# Side-chain swaps in a nanobody against ribosomal protein L11 methyltransferase

The target is the 50S ribosomal protein L11 methyltransferase of a Chloroflexota bacterium.

Target sequence: MKIDLYIARGDAIAEDALTVIAEGASSAGLDDAAIETIEVASDDEARALRCLGSPTIRVEGLDIEYGEREPPETTSGDRYYSTPEGWRRLPTAGMVAFAIRETRARLGGGS

Starting nanobody, numbered sequentially along the chain: QVKLQQSGGGLVQPGGSLRLSCAASESIFRFEMMGWYRQAPGNQRELVATIRRDDTTSYADSVKGRFTISRDNAKNTVYLQMNNLEPGDTAVYYCNLSNRINRTEPKEYWGQGTQVTVSS

Backbone model:
Amino acid sequence: MKIDLYIARGDAIAEDALTVIAEGASSAGLDDAAIETIEVASDDEARALRCLGSPTIRVEGLDIEYGEREPPETTSGDRYYSTPEGWRRLPTAGMVAFAIRETRARLGGGS
Amino acid sequence: QVKLQQSGGGLVQPGGSLRLSCAASESIFRFEMMGWYRQAPGNQRELVATIRRDDTTSYADSVKGRFTISRDNAKNTVYLQMNNLEPGDTAVYYCNLSNRINRTEPKEYWGQGTQVTVSS
């Protein structure tokens, strides 16, 4: 299962974002997640990459907050997540874990 | 342009109760996050309680079980019920409403503050 982390050039949050992804993956039973970090150097690159702000996290190509309902606005600027403890520059590990579980169901589920 | 009017503070003895109110000049349903903060002299402002648009609540450890955040959408008002007050709860309390625009840093609106004093 592939996880992509989009991070603005020079954003100090990058290592904390990797930690949250690892915690979420572990919580979802994903012991060996393949995490790719993609640097976003400008608003033009953000548009090309569909970056929704730094950090943006996608599980199998789907944003962990929006899924298939991604908004059209892109940016290389800071992204904030709505968490139970208030606004944070990072999602919770639970948000990451939920996205992994949803993706596992989508890929393994038949109709 | 959003105006927040606070009420309900005052002086109370330890073990007493107060209810803080924060009335907004527009519908509170438009905000993703509503909360109460407090600041004692010489300290940083700290988060006390939040309620999100979906009614999910969260509390600082120091107030869990004693304080309850709630809202009334019809009155555009957010409340903080404070029970079993302790001298350590003495502070100016601020309500805050906030919303993201395109995932960027949230735009926040603050009430004027109300003093809560728990006598020693």

All structures and binding outcomes here are computed predictions, not measurements.

## R100N

The binder's Arg100, in CDR3, forms a salt bridge with the target's Glu65, hydrogen-bonds to the Tyr80 backbone, and lies against Tyr80 and Trp87. With R100N, the binder is predicted to hold the target less firmly. No reliable bound arrangement emerges. Asparagine probably lacks the reach and charge to replace arginine, and the starting design remains the current lead.

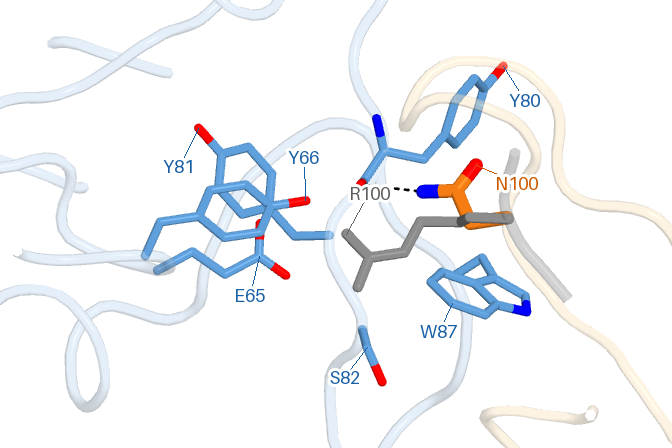
R100N, with the old side chain gray, the new one orange, and target residues including Glu65, Tyr80 and Trp87 blue. In every panel, a dashed line is a polar contact in that particular model; the description keeps to bonds found in a majority of the models.

## T50P

In CDR2, Thr50 only grazes the target's Pro84. Where T50P is made, this binder's predicted affinity climbs. Pro50 lightly touches target residues Pro84, Glu85 and Gly86, while the binder's Ser58 stops resting on Pro84. Such faint contacts explain little, though proline's rigid ring may favor a useful local shape. This mutant becomes the current lead.

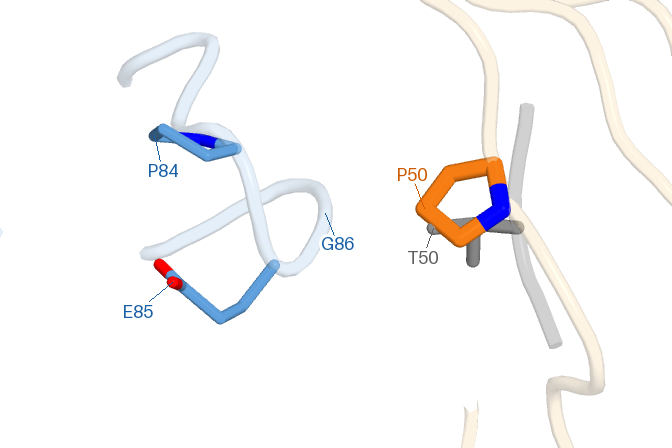
T50P beside the target's Pro84, Glu85 and Gly86.

## M33I

Met33 of CDR1 rests against the target's Ser82, Gly86 and Trp87. Bearing M33I, the binder is expected to bind less strongly. Isoleucine keeps the Gly86 and Trp87 contacts but misses Ser82. The binder's Arg103 also loses its hydrogen bond to target Leu52 and its contact with Arg79. A branched side chain may fit less well than flexible methionine, and the swap is dropped.

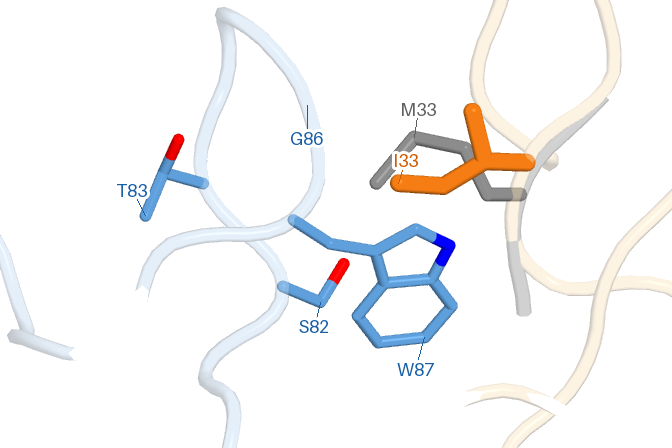
M33I with the target's Ser82, Gly86 and Trp87.

## R100L

This swap puts leucine in place of the CDR3 arginine that engages the target's Glu65, Tyr80 and Trp87. With R100L, the modelled binder holds the target far less firmly. Its placement becomes uncertain, and Arg100 stays. Neither a polar nor a hydrophobic replacement serves, suggesting that the site needs arginine's combination of length, charge and hydrogen bonding.

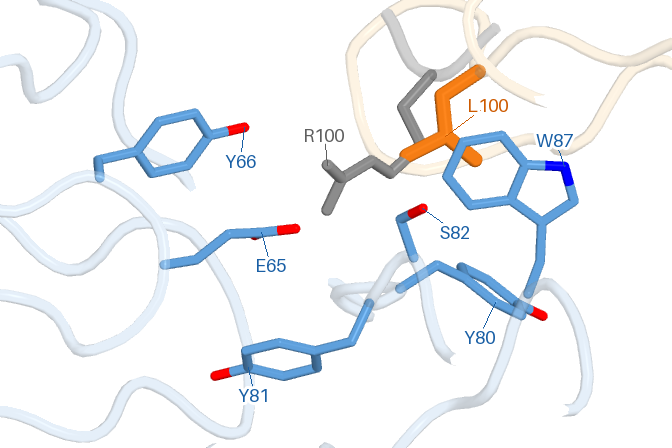
R100L with the target's Glu65, Tyr80 and Trp87.

## F31K

Phe31, in CDR1, has no consistent contact with the target. Where F31K is made, computed affinity falls steeply. The mutant has no dependable binding position, and lost contacts cannot explain why. The aromatic ring may support the loop's shape in a way that charged lysine cannot. The current lead keeps Phe31.

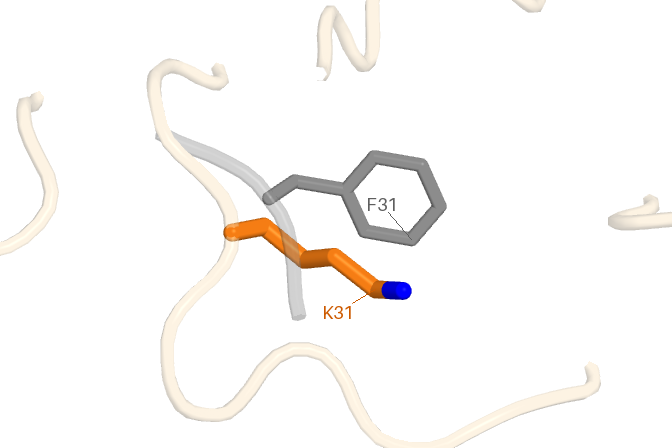
F31K overlaid on the current lead's pose, with no target residue near enough to draw.

## P106W

Pro106 of CDR3 sits against the target's aromatic Tyr80 and Trp87. Bearing P106W, the binder is predicted to bind much less strongly. No convincing complex is found. Tryptophan's double ring is plausibly too bulky for the space beside these residues, and the mutant is set aside.

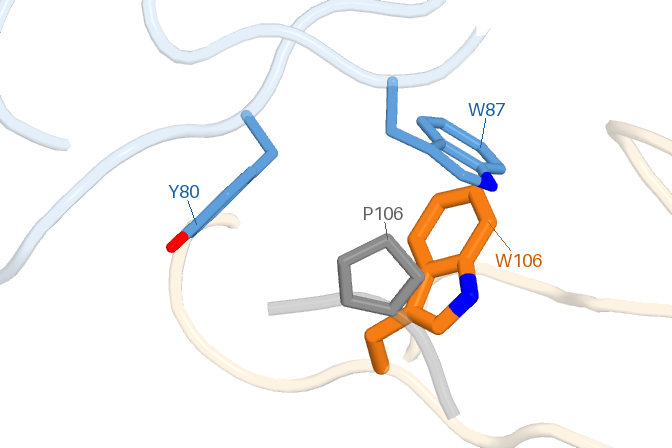
P106W overlaid on the current lead's pose, beside the target's Tyr80 and Trp87.

## E105D

The binder's Glu105 leans on the target's Tyr80; aspartate offers the same charge with one less methylene. With E105D, the binder is expected to hold the target far less firmly. Its bound position is unresolved. Drawing the charge closer to the backbone may disturb CDR3, although the Tyr80 contact alone hardly explains so large an effect. Glu105 is retained.

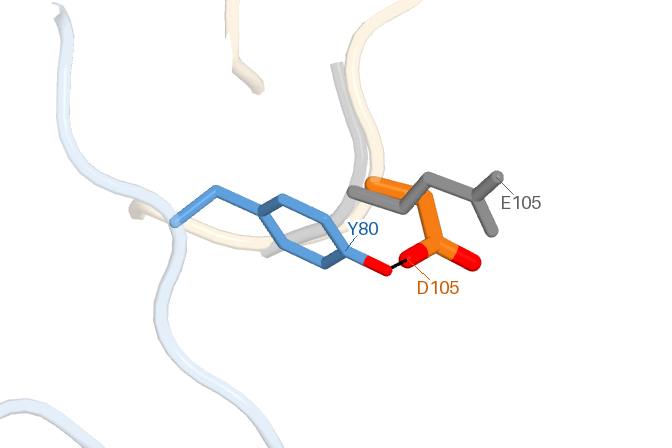
E105D next to the target's Tyr80.

## T104S

Thr104, also in CDR3, just brushes the target's Asp78 and Tyr80. Where T104S is made, modelled affinity rises. Serine touches the same residues just as lightly, so the contacts do not account for the gain. Removing a methyl group may let the loop settle more comfortably. The current lead now carries T50P and T104S.

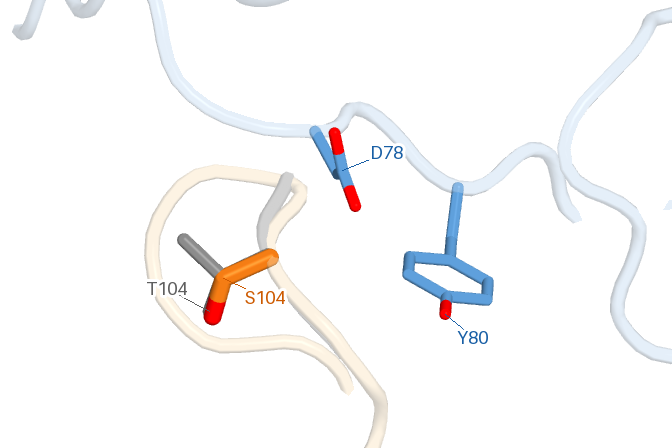
T104S near the target's Asp78 and Tyr80.

## S58T

In the current lead, Ser58 of CDR2 lies against the target's Glu85. Bearing S58T, the binder binds with about the same predicted strength. Thr58 keeps that contact and adds hydrogen bonding to the target's Pro84 backbone, but the binder's Thr56 loses touch with Pro84. Gain and loss may cancel, and the swap is not carried forward.

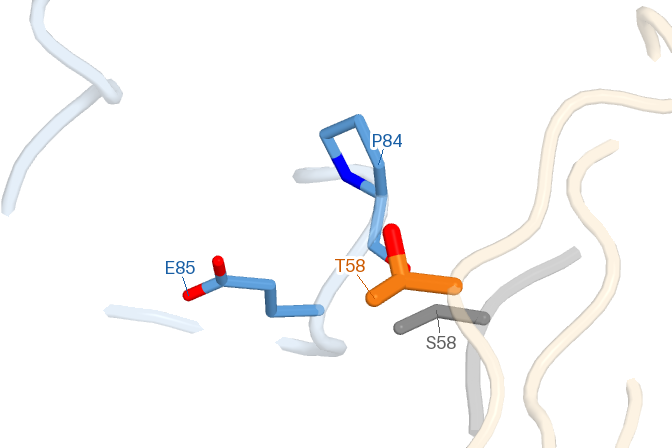
S58T beside the target's Pro84 and Glu85.

## P106L

Leucine now replaces the CDR3 proline that meets the target's Tyr80 and Trp87. With P106L, the binder is predicted to hold the target more firmly. Leu106 keeps both aromatic partners, and the binder's Ser104 gains a hydrogen bond to the target's Asp78 backbone. Binder Glu105 gives up its contact with Tyr80, which therefore seems dispensable here. Leucine probably supplies hydrophobic surface without tryptophan's bulk, while letting the loop adjust. The swap joins the current lead.

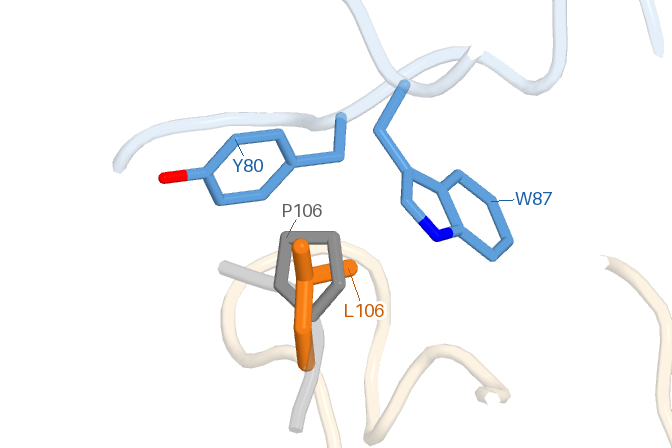
P106L with the target's Tyr80 and Trp87.

## S98R

Ser98 of CDR3 nestles against the target's Trp87 and hydrogen-bonds to it. Where S98R is made, expected affinity drops sharply. The mutant cannot be placed on the target with confidence. A long, charged side chain likely crowds a spot suited to a small hydroxyl group, and Ser98 stays.

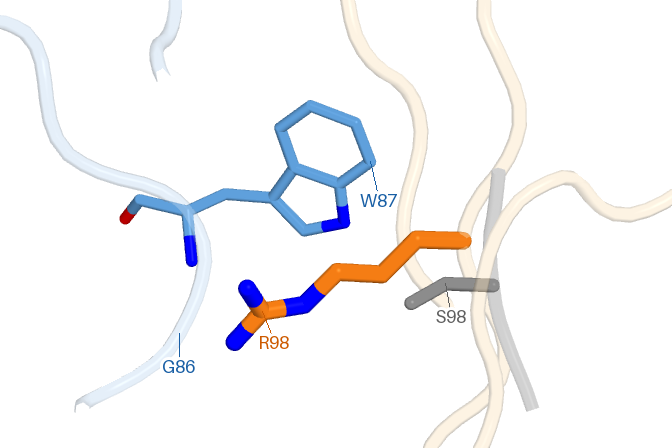
S98R near the target's Gly86 and Trp87.

## S104R

The binder's Ser104 now hydrogen-bonds to the backbone of target Asp78. Bearing S104R, the binder is computed to bind far less strongly. Arg104 instead bonds to the backbones of the target's Leu52 and Glu73, and lies against both and Arg79. Meanwhile binder Arg103 loses its hold on Leu52, and binder Arg100 no longer rests on Tyr80. The new arginine appears to compete for its neighbor's partners, so its contacts come at the expense of established ones. Serine is kept.

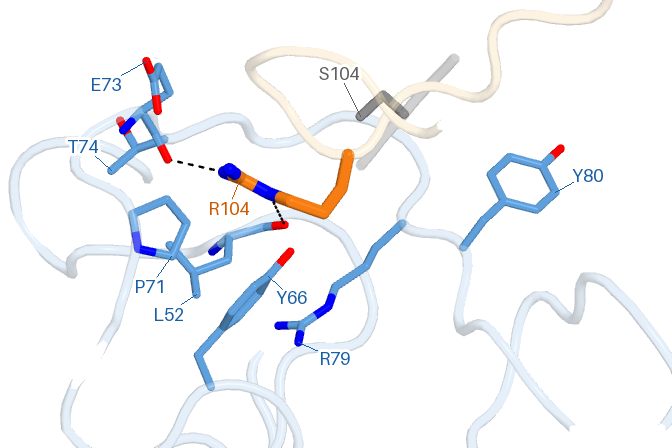
S104R among target residues including Leu52, Glu73, Arg79 and Tyr80.

## R103I

Arg103 of CDR3 hydrogen-bonds to the backbones of the target's Leu52 and Glu73, lies along Leu52, Tyr66 and Arg79, and pairs backbone to backbone with Tyr80. With R103I, the modelled binder holds the target much less firmly. Isoleucine touches target Leu52, Pro71, Glu73, Thr74 and Thr75 but makes none of those hydrogen bonds. Binder Ser104 loses its bond to Asp78, and binder Arg100 trades packing against Tyr80 for a hydrogen bond to Tyr66. Nonpolar contact seems a poor substitute for polar anchoring, and the current lead stands.

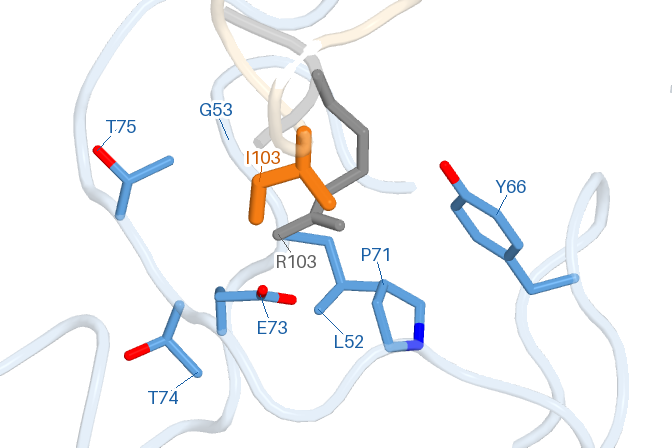
R103I with target residues including Leu52, Pro71, Glu73, Thr74 and Thr75.

## M33W

Tryptophan replaces the CDR1 methionine that spans the target's Ser82, Gly86 and Trp87. Where M33W is made, predicted affinity falls a long way. Like isoleucine, tryptophan loses Ser82. The binder's Pro50 also loses contact with target Glu85 and Gly86, and its Arg52 with Pro84, although its Leu47 now reaches Glu85. Binder Arg103 comes near the like-charged target Arg79. Both swaps at this position suggest that a slender, flexible chain fits best, and Met33 remains.

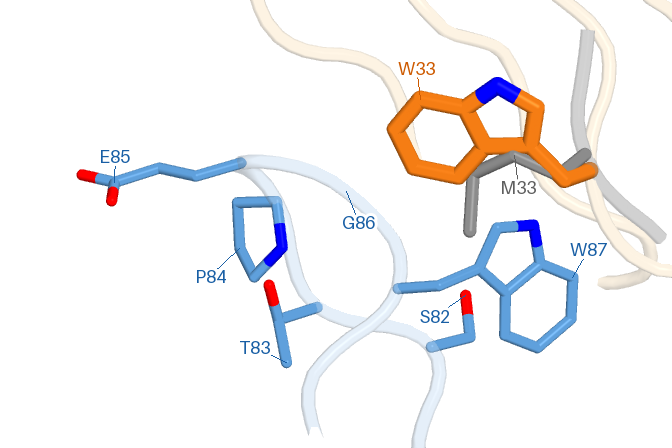
M33W alongside the target's loop from Ser82 to Trp87.

## R103Y

This mutant has tyrosine in place of the arginine bonded to the backbones of target Leu52, Glu73 and Tyr80. Bearing R103Y, the binder is expected to bind far less strongly. Tyr103 preserves the backbone pairing with Tyr80 and touches the target's Leu52, Tyr66, Pro71 and Glu73. As with isoleucine, however, the hydrogen bonds to Leu52 and Glu73 vanish, as does binder Ser104's bond to Asp78. These shared losses point to arginine's guanidinium group as the important feature, and the swap is dropped.

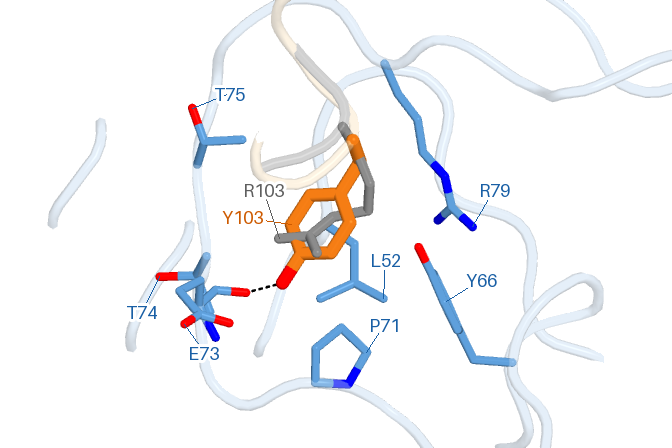
R103Y with target residues including Leu52, Tyr66, Pro71 and Glu73.

## L106G

Leu106 of CDR3 contacts the target's Tyr80 and Trp87. With L106G, the binder is predicted to hold the target far less firmly. No trustworthy binding arrangement remains. Glycine removes the nonpolar surface that both proline and leucine provide, and probably loosens the loop as well. Leucine is retained.

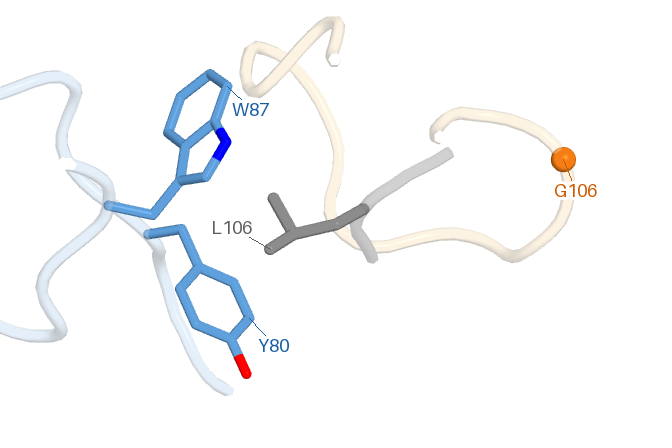
L106G overlaid on the current lead's pose, beside the target's Tyr80 and Trp87.

## T50P, T104S and P106L together

The best design carries these three swaps. Its predicted binding is far better than that of the starting nanobody, and its interface is modelled with moderate confidence.

Final sequence: QVKLQQSGGGLVQPGGSLRLSCAASESIFRFEMMGWYRQAPGNQRELVAPIRRDDTTSYADSVKGRFTISRDNAKNTVYLQMNNLEPGDTAVYYCNLSNRINRSELKEYWGQGTQVTVSS

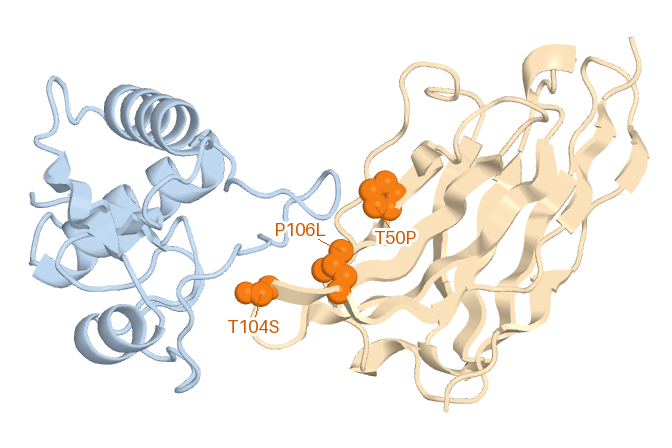
The final complex, with the target pale blue, the binder pale orange, and the side chains that differ from the start as orange spheres.

## What the target asks of a binder

The predictions favor a binder that grips the target's loops around Tyr80 and Trp87, chiefly through CDR3. They favor arginine at binder position 100, pairing with target Glu65, and at 103, bonding to the target's backbone at Leu52 and Glu73. Position 106 does best with a medium-sized hydrophobic residue, leucine, against the two aromatic rings. Small, polar serine suits 98 and 104. Outside CDR3, flexible methionine is preferred at 33 and proline at 50, while 58 accepts serine or threonine.

The predictions disfavor replacing either anchoring arginine, adding arginine at 98 or 104, branching or bulk at 33, and either extreme of size at 106. They also favor keeping the binder's Phe31 and Glu105, which appear to matter more than their contacts suggest.